Researcher: The target is the (3R)-hydroxyacyl-ACP dehydratase subunit HadC from Dermatophilus congolensis: MSSLAALEGQSWPSAAPFEVGREHVRAFARVVGASASVHFDVQAARSAGFEDLVAPVTFVATVAQQSEWLLWGDPQVGIDFHRVVHGEERIEIVRPIVAGDVLSAGLLIERVREVRGNTMLTTRTDLSGADGVRLASVWSMIVVRADEVEGNS

The starting design is an 88-residue minibinder: MSALERFVEKIRRFDGVDAEAEEFPLGLVRVTVDLRARQVRAVRSFVTRESEFPILAIVREDDGGFVPARRFPPDERIRIIVVLRLPQ

Computed backbone of the complex, before any changes:
């Protein structure tokens, strides 16, 4: 891995749009323990002013994760996954995701910094609807620890 | 022992950490992890490295919110949920 700094500014577009289904929303809401009726009952969601079932906020992370897996699996990236430490995540929501949305995700390596032999990567995944309008962004800070064992005799 | 059971057992190796898995429709699994707040970063990194399954999310147990910016006392016990997808 000659230089992780060269990754700064590189991007990975989504392979295919992800269509948000009602059962995806319900299943995710159950799994994470969300209980509000807008996640499960279409009439409740519509009465609350939404077009369809409302995904819990953390649902956007599931859509963004697919792009992150493409990043980790890309041989040009070449990151030793065993040295990865996940830091903070930040989400910005422009509007809630609802069933029926068709999402495209794009991942950008926004920043690479080397600090005390460790490499800090900030990734940004933007989620857009079918009209190309950004709906959400997910930032993830990732630390790749220095590899000191290769110098062993 | 199944791959899922091995994964849960690996999480339980952290001092004072407990974990249980529950399967849901569509191949989803909820792994509930009971731990001290100071352990969250280490456990997140461990599960990300060691999971044989795609991790869809890691969230706090209450209303599906993120592990928030709110700071917890380091020794406060909290629960997080690791969401996995099993092969279809």
């Amino acid at each position: 891995m000659s230089s992780l700094a060269a990754l700064e500014g590189q991007s990975w577009p989504s392979a295919a749009p992800f269509e948000v289904g009602r059962e995806h929303v319900r299943a995710f809401a159950r799994v994470v323990g969300a209980s509000a009726s807008v996640h499960f009952d279409v009439q409740a969601a519509r009465s609350a002013g939404f077009e369809d079932l409302v995904a819990p906020v953390t649902f956007v992370a599931t859509v963004a994760q697919q792009s992150e897996w493409l990043l980790w699996g890309d041989p040009q990236v070449g990151i030793d996954f065993h040295r990865v430490v996940h830091g903070e995540e930040r989400i910005e929501i422009v509007r809630p995701i609802v069933a029926g949305d068709v999402l495209s995700a794009g991942l950008l390596i926004e920043r690479v910094r080397e600090v005390r032999g460790n490499t800090m990567l900030t990734t940004r995944t933007d989620l857009s609807g079918a009209d190309g309008v950004r709906l959400a962004s997910v930032w993830s800070m990732i630390v790749v620890r220095a590899d000191e064992v290769e110098g062993n005799s | 022992m199944s791959a899922l059971e091995r994964f849960v057992e690996k999480i339980r190796r952290f001092d004072g950490v407990d974990a249980e898995a529950e399967e849901f429709p569509l191949g989803l699994v909820r792994v509930t992890v009971d731990l001290r707040a100071r352990q969250v970063r280490a456990v997140r990194s461990f599960v990300t490295r060691e999971s044989e399954f795609p991790i869809l999310a890691i969230v706090r147990e209450d209303d599906g919110g993120f592990v928030p910016a709110r700071r917890f006392p380091p020794d406060e016990r909290i629960r997080i949920i690791v969401v996995l997808r099993l092969p279809q």

What is the site like?

Modeller: On the target it spans a helical region that includes A27, F28, V31, V32, T58, T62 and Q65, and strand residues V84 to I91, which mix nonpolar and charged side chains. The starting binder has no reliable placement there. All structures and binding outcomes here are computed, and none has been measured.

Researcher: The first step pairs K10R in the binder's first helix with V43I in its second. What happens?

Modeller: Predicted binding is essentially unchanged. These conservative swaps keep a positive charge and a branched hydrocarbon, and the binder still has no dependable pose. The starting design remains the current lead.

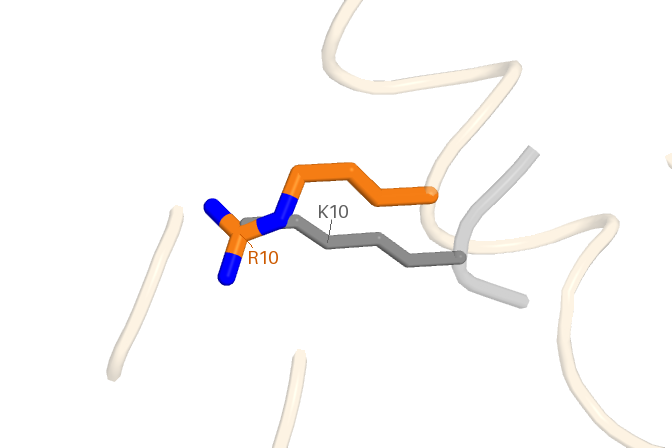
K10R, with no target residue near enough to draw; in close-ups the old side chain is gray, the new one orange and target residues blue. Throughout, dashed lines are the polar contacts of just the one model drawn; some don't hold up in repeat predictions, and the text doesn't count them.

Researcher: What about D63E, in a loop?

Modeller: It makes little difference to predicted binding. The acid grows by one carbon, but the placement stays uncertain and the mutation is dropped.

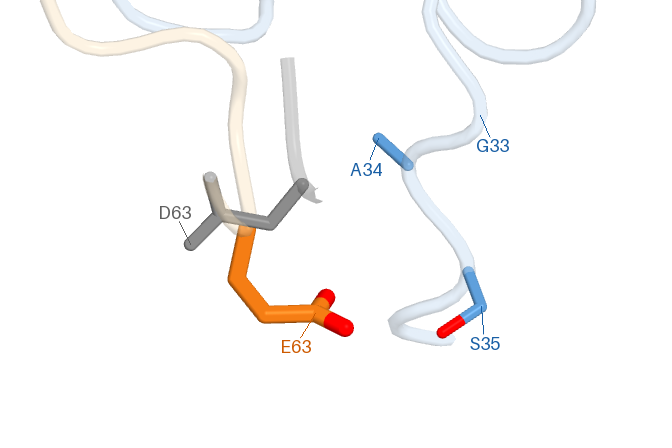
D63E with target G33, A34 and S35.

Researcher: And L28A, in the second strand?

Modeller: That is expected to hurt, so leucine stays. Alanine offers less nonpolar surface, which may matter, but neither version docks reliably enough for contacts to explain it.

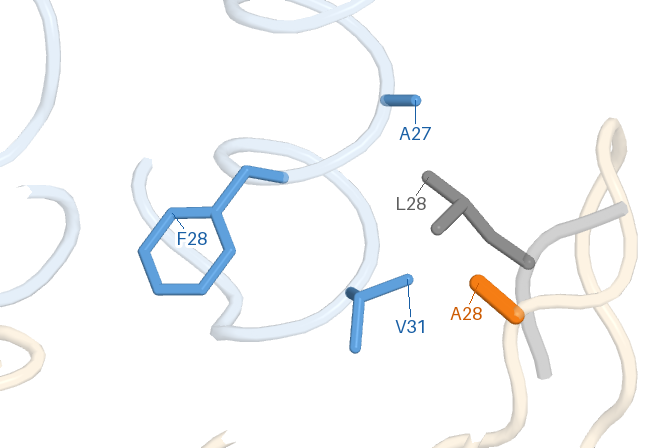
L28A with target A27, F28 and V31.

Researcher: Next come T48F in the second helix and F66E in a loop.

Modeller: Together they are predicted to boost binding, and this becomes the current lead. A defined pose emerges, with binder F48 against target H86 and binder E66 grazing target E89, R90 and I91. An aromatic ring offers histidine a broad face, and an acid may suit the neighborhood of an arginine, but this step cannot divide the credit.

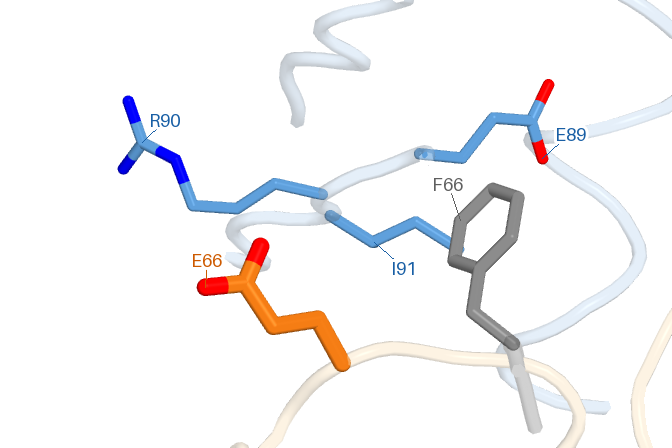
F66E with target E89, R90 and I91, the old binder laid onto the new pose.

Researcher: What does E22K do in the first strand?

Modeller: Predicted binding stays about level. Neither residue holds a contact with the target, which probably explains why reversing the charge matters so little. Glutamate is kept.

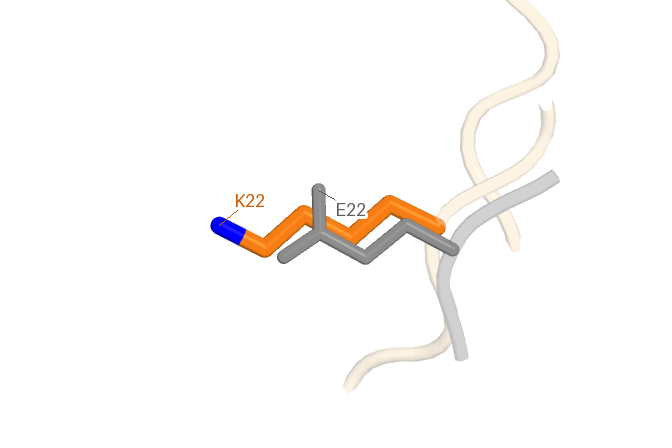
E22K, with no target residue within drawing range.

Researcher: How about P68R, in the same loop as E66?

Modeller: Predicted binding is much stronger, making this the current lead. Neither proline nor arginine engages the target consistently. Instead, binder L56 settles against target T62, and binder G65 forms backbone hydrogen bonds with target V57 and T58. Proline restricts the backbone, so replacing it may let the loop fit better.

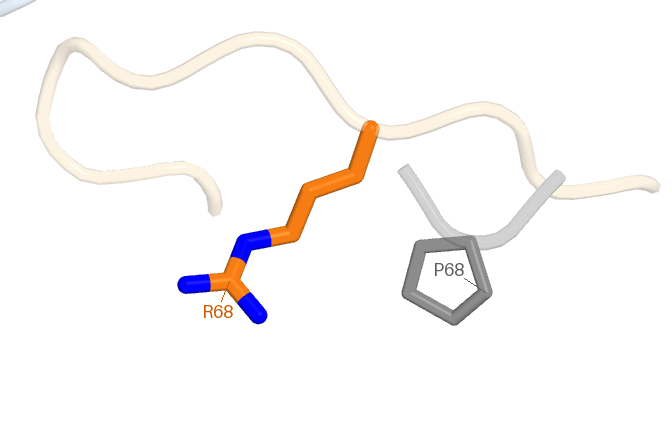
P68R, the old binder laid onto the new pose, with no target residue near enough to draw.

Researcher: Then E61A, earlier in that loop?

Modeller: This is computed to be favorable and is carried forward. Both side chains only brush target V32, but the surroundings rearrange. The backbone of binder G64 now hydrogen-bonds to target T58, while binder E66 rests on target I91 and hydrogen-bonds to its backbone. Binder G65 gives up its backbone bonds, and binder R30 stops leaning on target V31. Removing a charge beside a nonpolar residue may allow the loop to reseat.

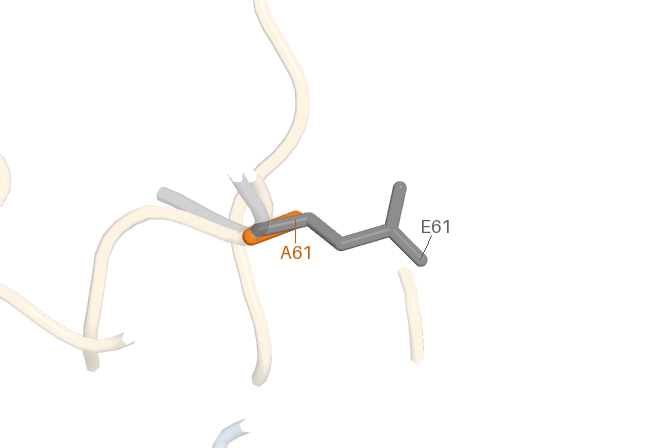
E61A, with no target residue close enough to show.

Researcher: What of A3P in the first helix with R70E in the loop?

Modeller: Predicted binding is about the same, and neither is kept. Position 3 stays clear of the target. Binder R70 lies against target E88 in a salt bridge, whereas E70 faces that like charge but pairs with target R90. Trading one charged partner for another may roughly balance out.

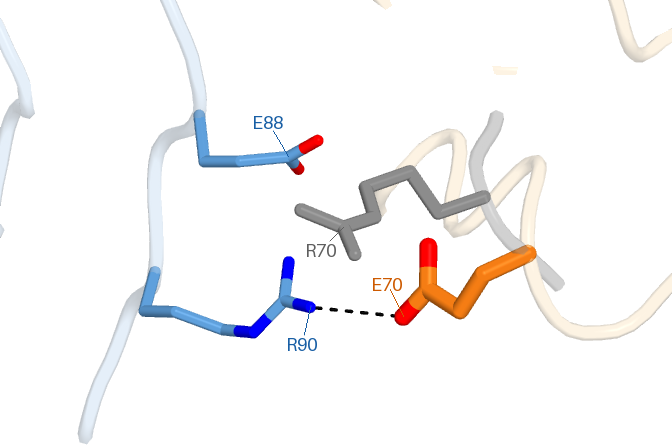
R70E with target E88 and R90.

Researcher: And E66D in the loop?

Modeller: It is predicted to diminish binding sharply. Binder E66 reaches both the backbone and the nonpolar surface of target I91, but with aspartate the binder has no trustworthy pose. The charge is identical, so glutamate's extra reach seems to matter, and it stays.

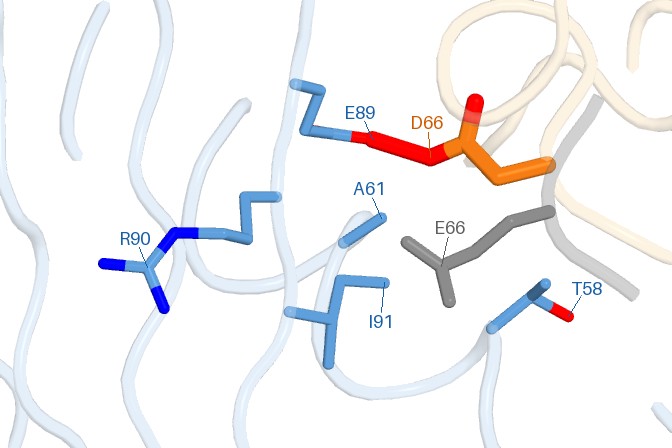
E66D with target T58, A61, E89, R90 and I91.

Researcher: Suppose V29A in the second strand comes with F53L in a loop.

Modeller: Predicted binding is reduced, and the pair is set aside. Position 29 skims target V31 either way, and position 53 has no lasting target contact. Elsewhere, binder L26 meets target E23, binder R30 returns to target V31 and binder G65 bonds to target V57. However, binder G64 and E66 lose their holds on target T58 and I91. Smaller side chains may shift the binder's own packing, though neither mutation can be singled out.

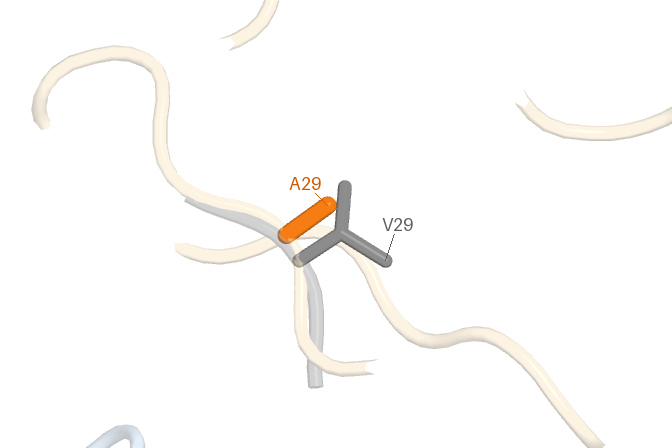
V29A, with no target residue near enough to draw.

Researcher: What about V59A in the third strand with F72Y in a loop?

Modeller: The pair is computed to be strongly unfavorable and is not adopted. Binder V59 nestles against target V32 and T58, while alanine only grazes T58. Neither ring at position 72 keeps contact with the target. Binder G65 regains its backbone bonds as G64 and E66 lose their holds. The missing valine contact is a plausible cause, though this step cannot isolate it.

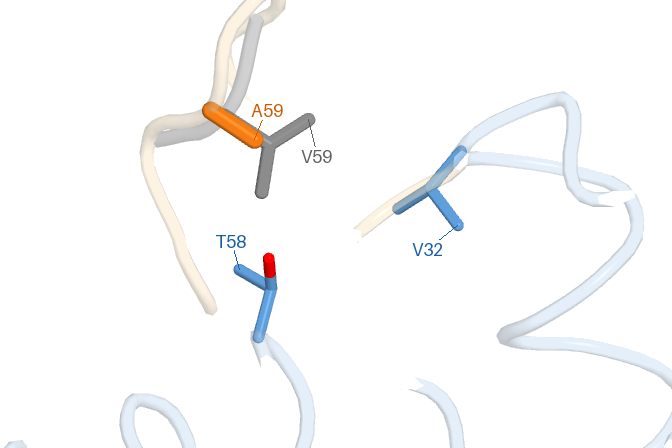
V59A with target V32 and T58.

Researcher: And V59A alone?

Modeller: Predicted binding is again far weaker, so F72Y is not needed for the loss. Alanine leaves target V32 and hardly reaches T58. Binder R44 loses its salt bridge to target E89, S45 its hydrogen bond to target H86, and G64 its bond to target T58, despite renewed contacts from binder R30 and G65. Valine is retained, and seems to fill a space that steadies the wider interface.

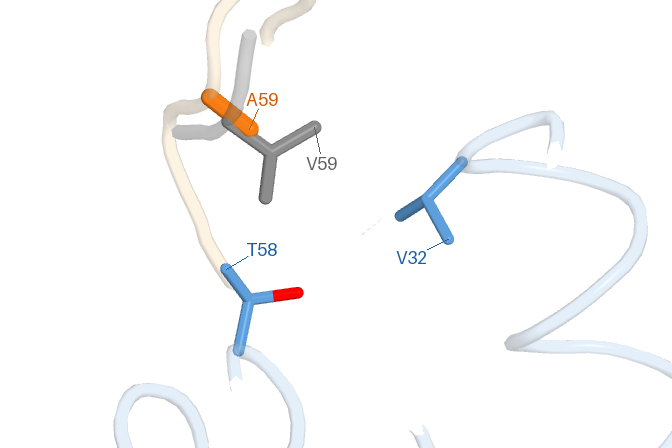
V59A alone, with target V32 and T58.

Researcher: What does F7L do in the first helix?

Modeller: It is expected neither to help nor to hurt appreciably. Both residues are nonpolar and neither engages the target, so the current lead stands.

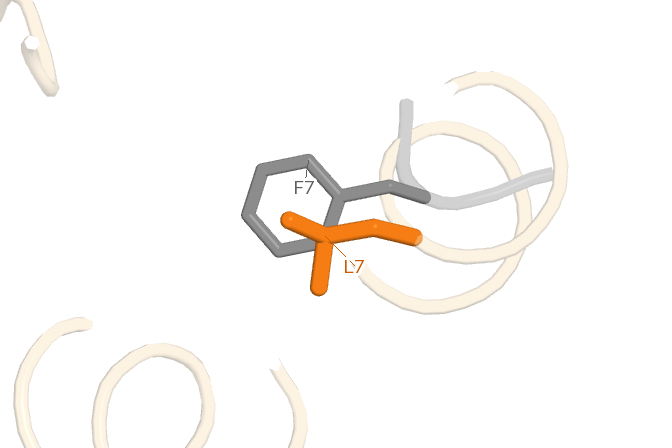
F7L, with no target residue within drawing range.

Researcher: How does R60E fare in the third strand?

Modeller: Predicted binding is greatly reduced, so arginine stays. It only brushes target V32, and glutamate makes no persistent contact. Binder G65 bonds to target T58, but the R44 salt bridge and the G64 and E66 hydrogen bonds disappear. So light a direct contact does not explain the loss; the charge reversal may disturb the adjoining binder loop.

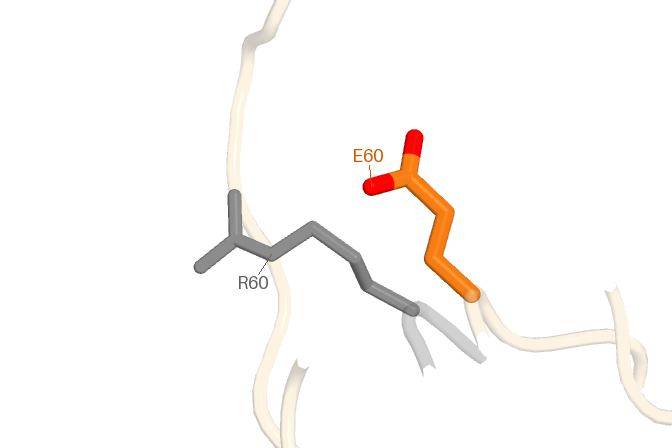
R60E, with no target residue close enough to show.

Researcher: What about F48Y in the second helix with V59I in the third strand?

Modeller: They are expected to hurt considerably, and both are dropped. Binder F48 now lies against target Q65 and H86, while tyrosine keeps only H86. Isoleucine still meets target V32 and T58. Binder R30 and G65 regain contacts, but the R44 salt bridge and the G64 and E66 hydrogen bonds go. An added hydroxyl or an added carbon could upset a close fit, and either mutation may be responsible.

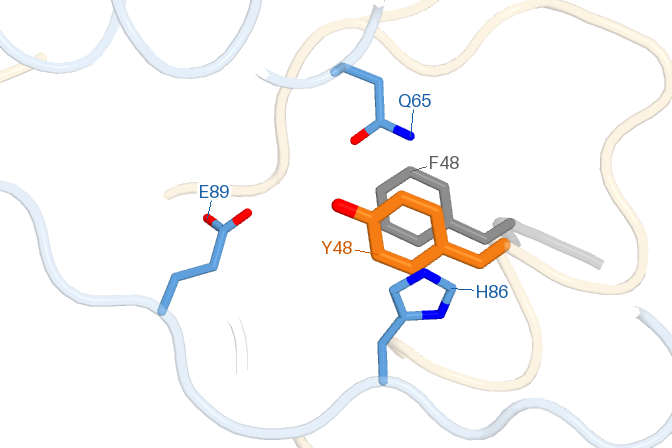
F48Y with target Q65, H86 and E89.

Researcher: And E66W in the loop?

Modeller: Predicted binding is much weaker, so glutamate remains. Tryptophan lies against target V57 and T58, abandoning the packing and hydrogen bond at target I91. Taken with aspartate, this suggests the position needs a slender polar side chain of sufficient length.

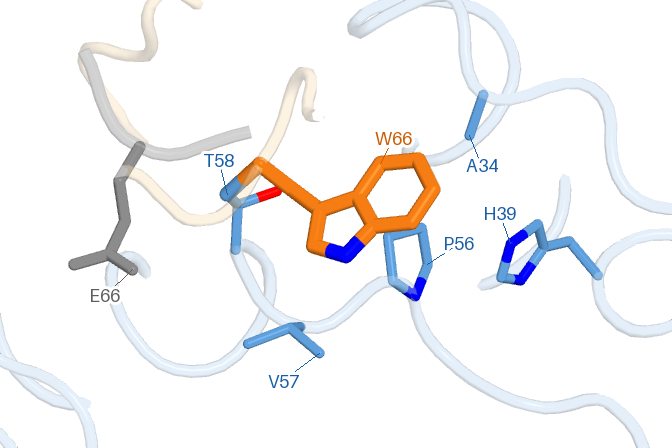
E66W with target A34, H39, P56, V57 and T58, the old binder laid onto the new pose.

Researcher: Which design comes out best overall?

Modeller: The one carrying T48F, E61A, F66E and P68R: MSALERFVEKIRRFDGVDAEAEEFPLGLVRVTVDLRARQVRAVRSFVFRESEFPILAIVRADDGGEVRARRFPPDERIRIIVVLRLPQ

Its modelled interface is confident, and its predicted binding is far stronger than the starting design's.

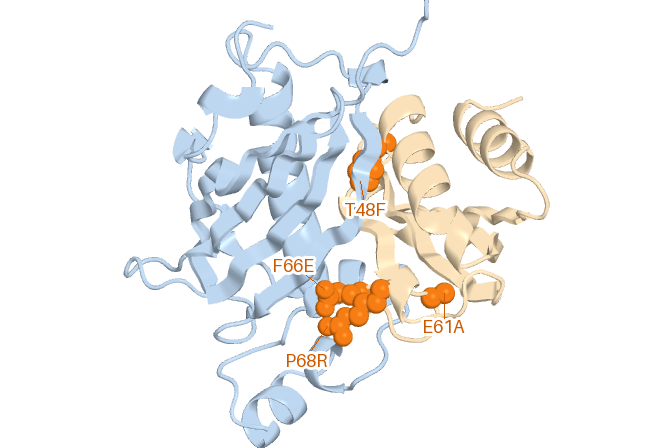
The final complex, with the target pale blue, the binder pale orange and side chains that differ from the start as orange spheres.

Researcher: So what does this target want from a binder?

Modeller: The predictions favor nonpolar cover for its helical region. Binder F24, L28, A57, V59, I81 and V83 gather over target A27, F28, R30, V31 and V32, with valine preferred to alanine at 59. Backbone hydrogen bonds add support, from binder L56 to target T62, binder G64 to target T58, and binder R30 to target R30 and V31.

Along the target's strand, they favor mixed chemistry. Binder R41 and S45 lie against target V85, and aromatic F48 covers target H86 and Q65. Binder R44, S45 and E66 hydrogen-bond to the backbone of target G87, H86 and I91, respectively. Binder R44 and R70 pair with target E89 and E88, though the latter pairing appears replaceable.

In the binder's loop, the predictions favor alanine over glutamate at 61, arginine over proline at 68, and glutamate at 66. They argue against shrinking L28 or V59, reversing the charge of R60, putting aspartate or tryptophan at 66, and combining F48Y with V59I or V29A with F53L.